# Editing an antibody Fv against an Erythrobacteraceae recombinase family protein

The target, a recombinase family protein from Erythrobacteraceae, possibly a single domain: MTKAFEYVRCSSNSQSTAASIATQNDAIARAAASCGVHLQRVFADIGPTGSSQSELEHLVKAAESGGVSAIVVANKTRLSRSIAELRRLEERFSAAGIEIIDAEG

The starting Fv, numbered sequentially along each chain: VH: QVQLVESGPALVKPTQTLTLTCSFSGFPLSGLLVGISWIRQPPGKALEWLALIRYREEPRYSSSLKTRLTISKDTSKSQVVLTMTNMDPVDTATYYCARGLWLLSLDLYAFFLWGRGTLVTVSS VL: QPVLTQPPSASGTPGQRVTISCSGSSSSIGDYSVSWYQQVPGTAPKLLIYGNNLGYSGVPDRFSGSKSATSASLAISGLQSEDEADYYCAASDGSLSDSWVFGGGTKLTVL

Here is the predicted structure of the unmutated complex.
């Protein structure tokens, strides 16, 4: 049984936030069902991507502790808009045996 | 298209059990952030929240009515079912199912999509 | 008595600003964000405001929300005849095992 974390992110707390979170949630749920993974926890951030203390860092640490083998996102830009940072995250997850499932990719 | 439709309308006698079905389309119930609630409104009175169901969390119930309520889901049929026991004429109301967001870490809670409602009348 | 208290009615003339209050407690509005709903008679409620002060998608900017201590407020500026409706605040309440509670509702009349 494959277990996964859900991650969502909005760039700002605005009138579109609830709709964006619901849209991301639905895409993630469909991808998880299609891939046969079971969502265990959700981590959510509001704010610009980058070096802020974030729920994403909590997610990475929790995933490295074991118990999940995948992270599901609506698309990879929710993890980072920086190509270099995203590649570093992908390497870190790969080293821990964790797959990134991109619902749109 | 995204929508919710309550079963009914219904006529129920006092002491009987009410069963309402919320049929939904255009979204899954299997994500962790969004769920379905039942909310009722007696004629001319305020809205009253009844229950919430999400994918993995235990169902939540109104503290005052929880001994009478059961909420369940059938994700394969895209349905959520509310059962309410021991119906009484004071339970006469329009019953709504509503889709909402419950995200504790960001303090975001909202019922952002509502069904049209269904009238439940309790009389002998 | 309702856990969240709203005035039963409010009124204004077109173009004016109207404010509807919602009084709660430390375990409700003190600890949890507030959402506001509009209900035109004969229709289902619709979401206006969530997260205390965020207008939902498609809601005109003249609707705004705020929260202070254990009270919340909905303001409608530039009042229009179509704003005549019932308005409800809602929040979770930790003293009720995190049940959701609605205010008693405010009937807004546009004169």
């Amino acid at each position: 049984m494959t277990k996964a974390f859900e991650y969502v992110r909005c760039s700002s707390n605005s009138q579109s936030t609830a709709a964006s979170i619901a849209t991301q949630n639905d895409a993630i749920a469909r991808a998880a069902a299609s891939c046969g993974v079971h969502l265990q926890r959700v981590f959510a951030d509001i704010g610009p991507t980058g070096s802020s203390q974030s729920e994403l860092e909590h997610l990475v640490k929790a995933a490295e502790s074991g118990g999940v083998s995948a992270i599901v996102v609506a698309n990879k830009t929710r993890l980072s808009r920086s190509i270099a940072e995203l590649r570093r995250l992908e390497e870190r997850f790969s080293a821990a045996g964790i797959e990134i499932i991109d619902a749109e990719g | 298209q995204v929508q919710l439709v309550e079963s009914g309308p219904a006529l129920v006698k006092p002491t009987q059990t009410l069963t309402l079905t919320c049929s939904f389309s255009g979204f899954p119930l299997s994500g962790l952030l969004v769920g379905i609630s039942w909310i009722r409104q007696p004629p001319g009175k305020a809205l009253e929240w009844l229950a919430l169901i999400r994918y993995r969390e235990e169902p939540r119930y109104s503290s005052s009515l929880k001994t009478r309520l059961t909420i369940s889901k059938d994700t394969s049929k895209s349905q959520v079912v509310l059962t309410m026991t021991n119906m009484d004429p004071v339970d006469t109301a329009t019953y709504y199912c509503a889709r909402g967001l419950w995200l504790l870490s960001l303090d975001l809670y909202a019922f952002f999509l509502w069904g049209r409602g269904t009238l439940v009348t309790v009389s002998s | 008595q309702p856990v969240l208290t709203q005035p039963p009615s409010a009124s204004g003339t077109p173009g004016q600003r109207v404010t509807i209050s919602c009084s709660g407690s430390s375990s409700s509005i003190g600890d949890y964000s507030v959402s506001w709903y509009q209900q035109v008679p004969g229709t289902a409620p619709k979401l206006l405001i969530y997260g205390n002060n965020l207008g939902y998608s498609g809601v005109p900017d003249r609707f705004s929300g705020s929260k202070s201590a254990t009270s919340a407020s909905l303001a409608i500026s530039g009042l229009q005849s179509e704003d005549e409706a019932d308005y409800y605040c809602a929040a979770s309440d930790g003293s009720l095992s995190d049940s959701w509670v609605f205010g008693g509702g405010t009937k807004l009349t546009v004169l």

Nothing was measured in a lab: every structure was predicted, and every effect was judged by how the modelled interface scored.

## The heavy-chain loops

The first trial combined heavy-chain Y55->A, R99->G and S105->I, and it scored far below the start. Y55 had grazed target H38, S105 had grazed target A44, and R99 had formed a salt bridge with target D26. The variant could not be placed reliably on the target. Losing the charge pair was a plausible cause, but no edit was tested alone.

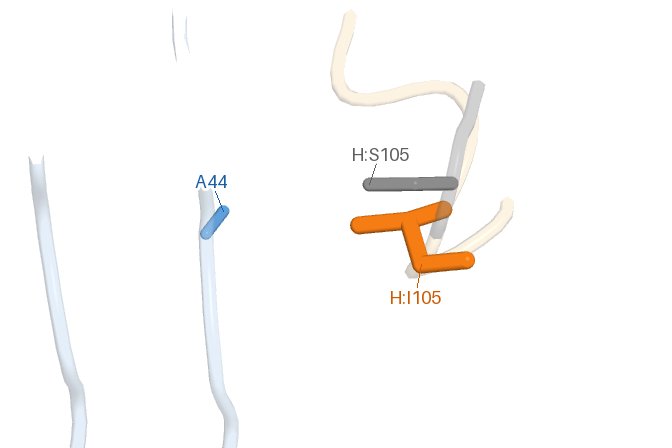
Heavy-chain S105->I near target A44, laid onto the earlier pose, with the old side chain gray, the new one orange and the target blue. Each close-up shows one of several predicted models, with close polar atoms joined by dashes; the text goes by what most predictions agree on, which may be fewer bonds.

Next came heavy-chain G31->W, in CDR-H1, and the predicted effect was strongly negative. The glycine had sat lightly against target E6, N25 and A29. With tryptophan, the model settled on no convincing arrangement, probably because a bulky ring had no room so near the helix.

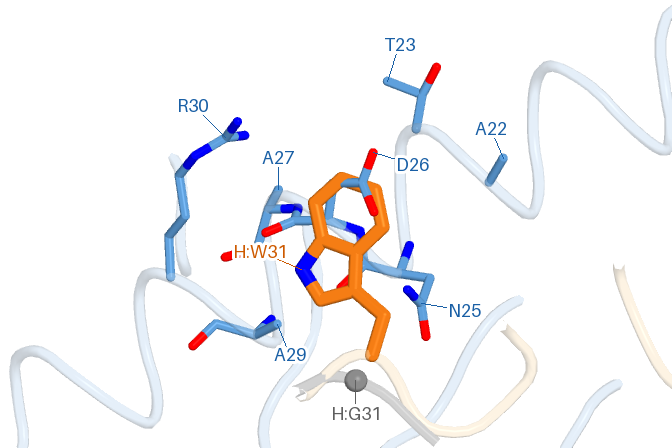
Heavy-chain G31->W, laid onto the earlier pose, beside target N25, D26, A29 and R30.

With heavy-chain F112->I, in CDR-H3, the modelled interaction got much stronger. Phenylalanine had rested against target A22, whereas isoleucine only brushed it. Less contact did not explain the gain, though the smaller side chain may have let the loops sit more comfortably. This variant became the parent sequence.

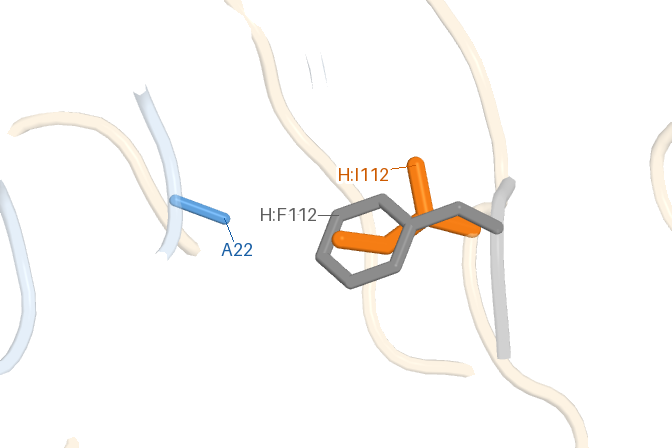
Heavy-chain F112->I next to target A22.

## Light-chain CDR-L2 and the start of the helix

Light-chain Y56->F scored below the parent sequence. Tyrosine had covered target A18 and A19. Phenylalanine kept A18 and made a backbone hydrogen bond to target Q15, but lost A19. The hydroxyl may have helped position the ring over these small side chains.

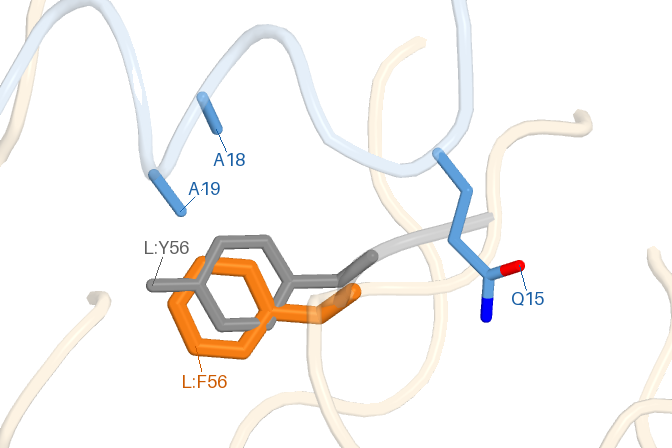
Light-chain Y56->F with target Q15, A18 and A19.

Light-chain Y56->W made the modelled interaction much weaker. Tryptophan lay against target A18 and A19 just as tyrosine had, so the contacts offered no explanation. Being aromatic was apparently not enough, and tyrosine stayed.

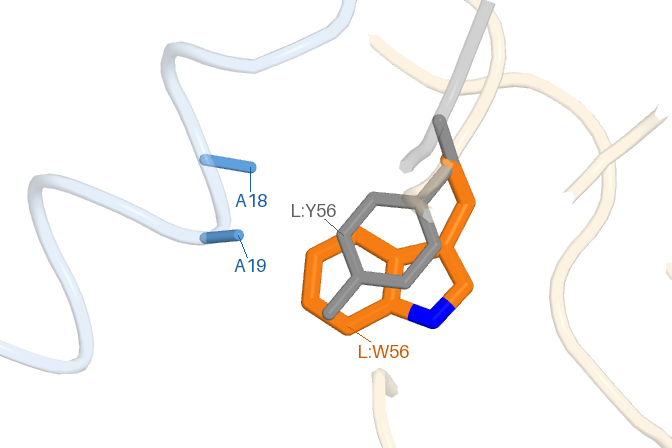
Light-chain Y56->W over target A18 and A19.

## The target strand around Q40

For heavy-chain R56->S, in CDR-H2, the predicted effect was negative. Arginine had leaned on target Q40, while serine made no lasting contact. It was probably too small to reach this edge of the site.

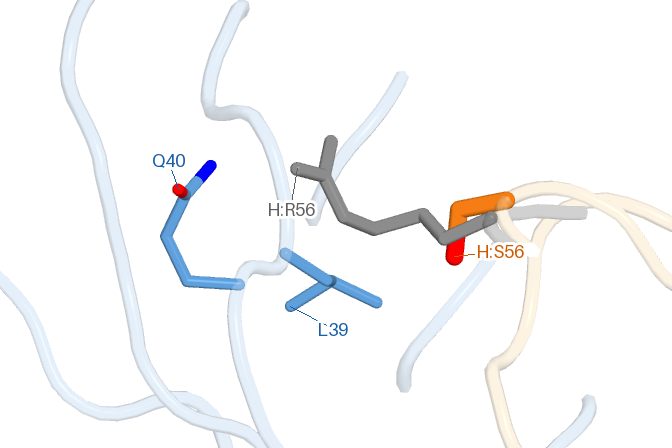
Heavy-chain R56->S near target L39 and Q40.

The following trial, heavy-chain L32->K, scored far below the parent sequence. Leucine had nestled against target L39, R41 and V42, with its backbone hydrogen-bonded to target E6 and N25. Lysine kept only V42 and added a hydrogen bond to the backbone of target Q40, while heavy-chain R56 shifted from Q40 to target H38. A charged tip seemed a poor exchange for a branched, nonpolar side chain.

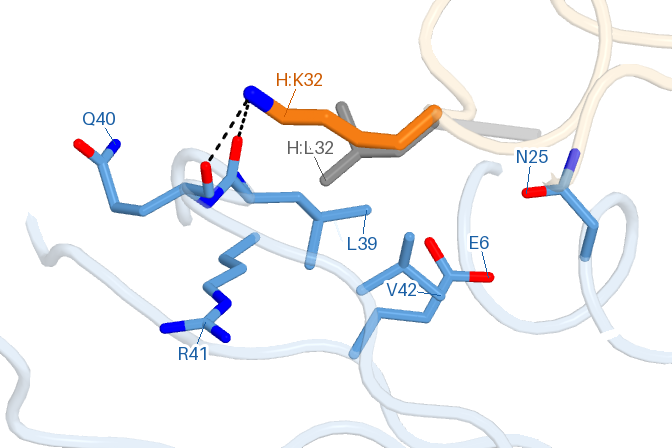
Heavy-chain L32->K among target E6, N25 and L39 through V42.

Heavy-chain L32->G, together with light-chain G55->L and S57->G, also weakened the modelled interaction greatly. Glycine 32 kept the backbone bonds to target E6 and N25 but gave up the packing on the strand. Light-chain L55 pressed more fully against target Q15, G57 lost serine's faint contacts with target S16 and A19, and heavy-chain R56 bonded to the backbone of target L39. The missing leucine was the likeliest cause, though it was not isolated. None of these strand edits, nor their partners, was kept.

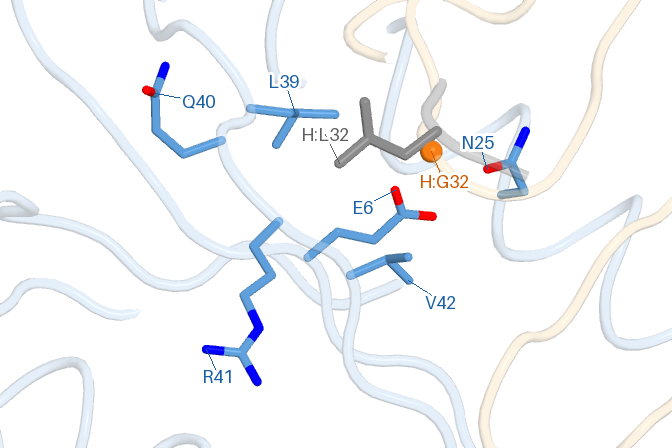
Heavy-chain L32->G with target E6, N25 and L39 through V42.

## Along the helix and around its edges

Heavy-chain P28->L scored above the parent sequence. Proline had lain against target D26, A29 and R30. Leucine kept A29 and R30, and the neighbouring heavy-chain F27 took over D26. A more flexible nonpolar residue may have let CDR-H1 fit the helix better. The edit was carried forward.

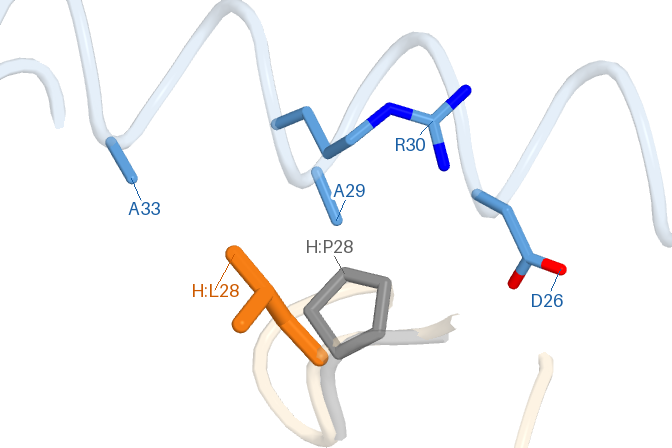
Heavy-chain P28->L facing target D26, A29, R30 and A33.

Heavy-chain L104->Y left the modelled interaction essentially unchanged. Neither side chain at this CDR-H3 position held a contact with the target, which fitted the lack of effect. Leucine remained.

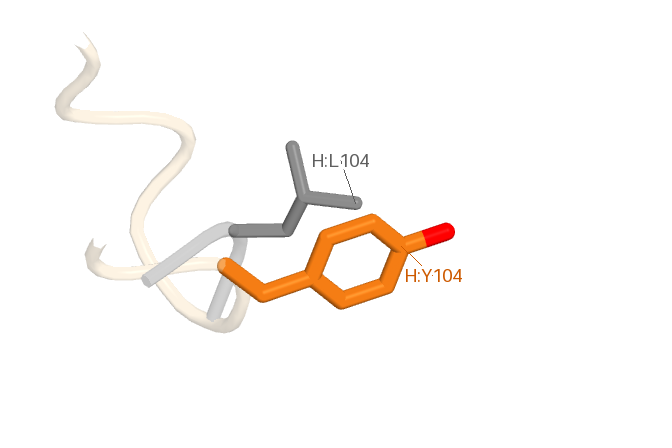
Heavy-chain L104->Y, with no target residue near enough to draw.

The predicted effect of light-chain Y50->H, in the framework, was neutral. Tyrosine had rested on target A18 and hydrogen-bonded to the backbones of target S14 and A18, whereas histidine merely skimmed A18. Those bonds therefore looked dispensable, although the edit was not adopted.

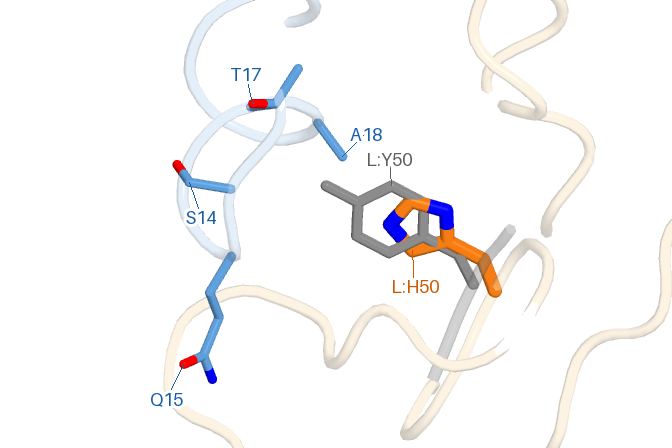
Light-chain Y50->H beside target S14, Q15, T17 and A18.

Then heavy-chain R56->I and L103->I came with light-chain G55->R, and the modelled interaction got stronger. Heavy-chain I56 only grazed target L39 and Q40, and position 103 traded packing on target A44 for light contact with target A18 and I21. Light-chain R55 brushed target Q15, as glycine had. Heavy-chain S105 took over target I46 from heavy-chain L106, and heavy-chain F27 left target D26. These shifts did not clearly explain the gain or single out an edit. All three entered the parent sequence.

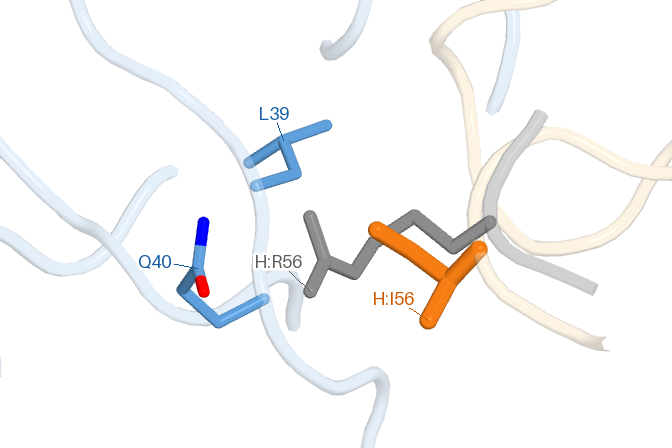
Heavy-chain R56->I near target L39 and Q40.

Heavy-chain G26->S and I103->L, combined with light-chain Y50->F, scored far below that parent sequence. Heavy-chain S26 added a faint contact with target D26 to the one with R30, and L103 drifted back toward target A44. Light-chain F50 stayed on target A18 without tyrosine's hydrogen bonds, while light-chain S57 gained a backbone bond with target Q15. Since histidine had lost the same bonds harmlessly, their absence was an unconvincing explanation, and the cause stayed unresolved.

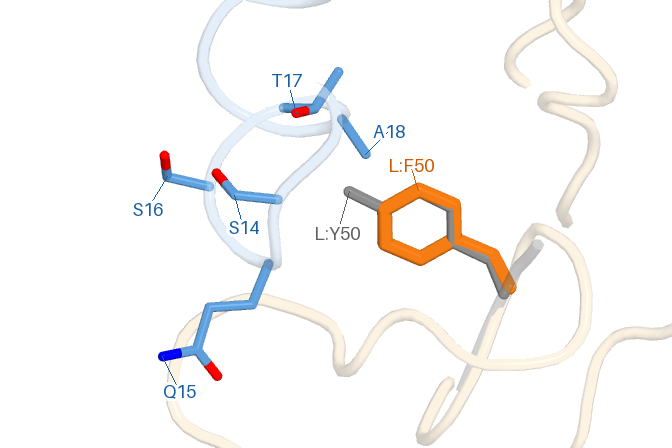
Light-chain Y50->F with target S14 through A18.

Light-chain N53->S scored about level with the parent sequence and was not retained. Asparagine had only just reached target Q15, and serine had no stable contact, so little seemed to depend on this position.

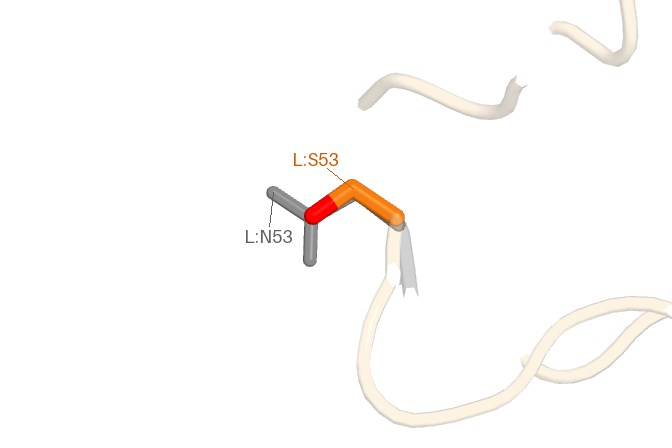
Light-chain N53->S, with no target residue within drawing range.

## CDR-H1 and CDR-L2 together

For heavy-chain G31->S and L32->N with light-chain Y56->D, the predicted effect was strongly negative. Heavy-chain S31 hydrogen-bonded to target E6 and N25, but N32 lost leucine's backbone bonds to them and most of its packing. Light-chain D56 abandoned target A18 and just grazed Q15.

Elsewhere on the heavy chain, L33 lost its bond to target N25, Y55 bonded to target H38, L106 met target A44, and S105 moved from target I46 to E55. New polar contacts apparently could not replace the lost packing, though no single edit could be blamed.

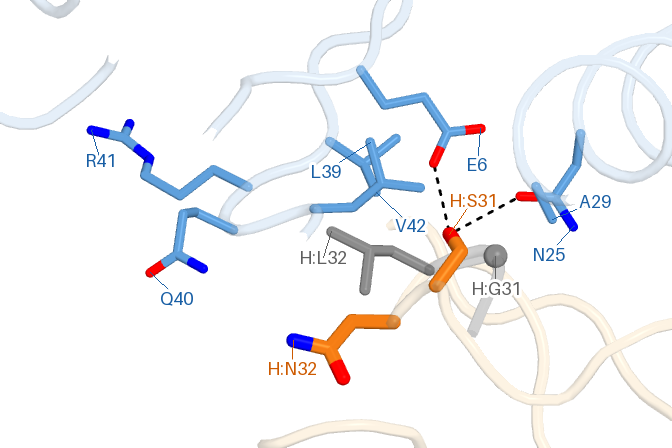
Heavy-chain L32->N and G31->S with target E6, N25, A29 and L39 through V42.

## The interface as a whole

The best design carried heavy-chain P28->L, R56->I, L103->I and F112->I, plus light-chain G55->R. It scored far above the start, with a confidently predicted interface.

Its sequence: VH: QVQLVESGPALVKPTQTLTLTCSFSGFLLSGLLVGISWIRQPPGKALEWLALIRYIEEPRYSSSLKTRLTISKDTSKSQVVLTMTNMDPVDTATYYCARGLWILSLDLYAFILWGRGTLVTVSS VL: QPVLTQPPSASGTPGQRVTISCSGSSSSIGDYSVSWYQQVPGTAPKLLIYGNNLRYSGVPDRFSGSKSATSASLAISGLQSEDEADYYCAASDGSLSDSWVFGGGTKLTVL

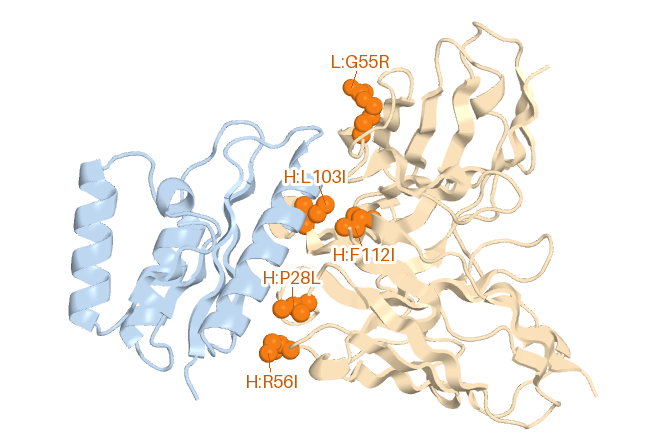
The final complex, with the target pale blue, the binder pale orange and the changed side chains as orange spheres.

The predictions favored nonpolar coverage of the target's helix and adjoining strand, supported by backbone hydrogen bonds. Heavy-chain L32 covered target L39 through V42 and bonded to E6 and N25, while heavy-chain L33 met V8, N25 and V42. Along the helix, the model preferred leucine at heavy-chain 28 against target A29 and R30, isoleucine over phenylalanine at heavy-chain 112, and tyrosine at light-chain 56 over target A18. Heavy-chain L101, on target A18, I21 and A22, and the salt bridge from heavy-chain R99 to target D26 persisted, though neither was tested alone.

The predictions argued against bulk at heavy-chain 31, serine at heavy-chain 56, and other rings at light-chain 56. Every variant with a charged, polar or absent side chain at heavy-chain 32 also scored far lower, so the predictions favored keeping that leucine over trading it for new hydrogen bonds.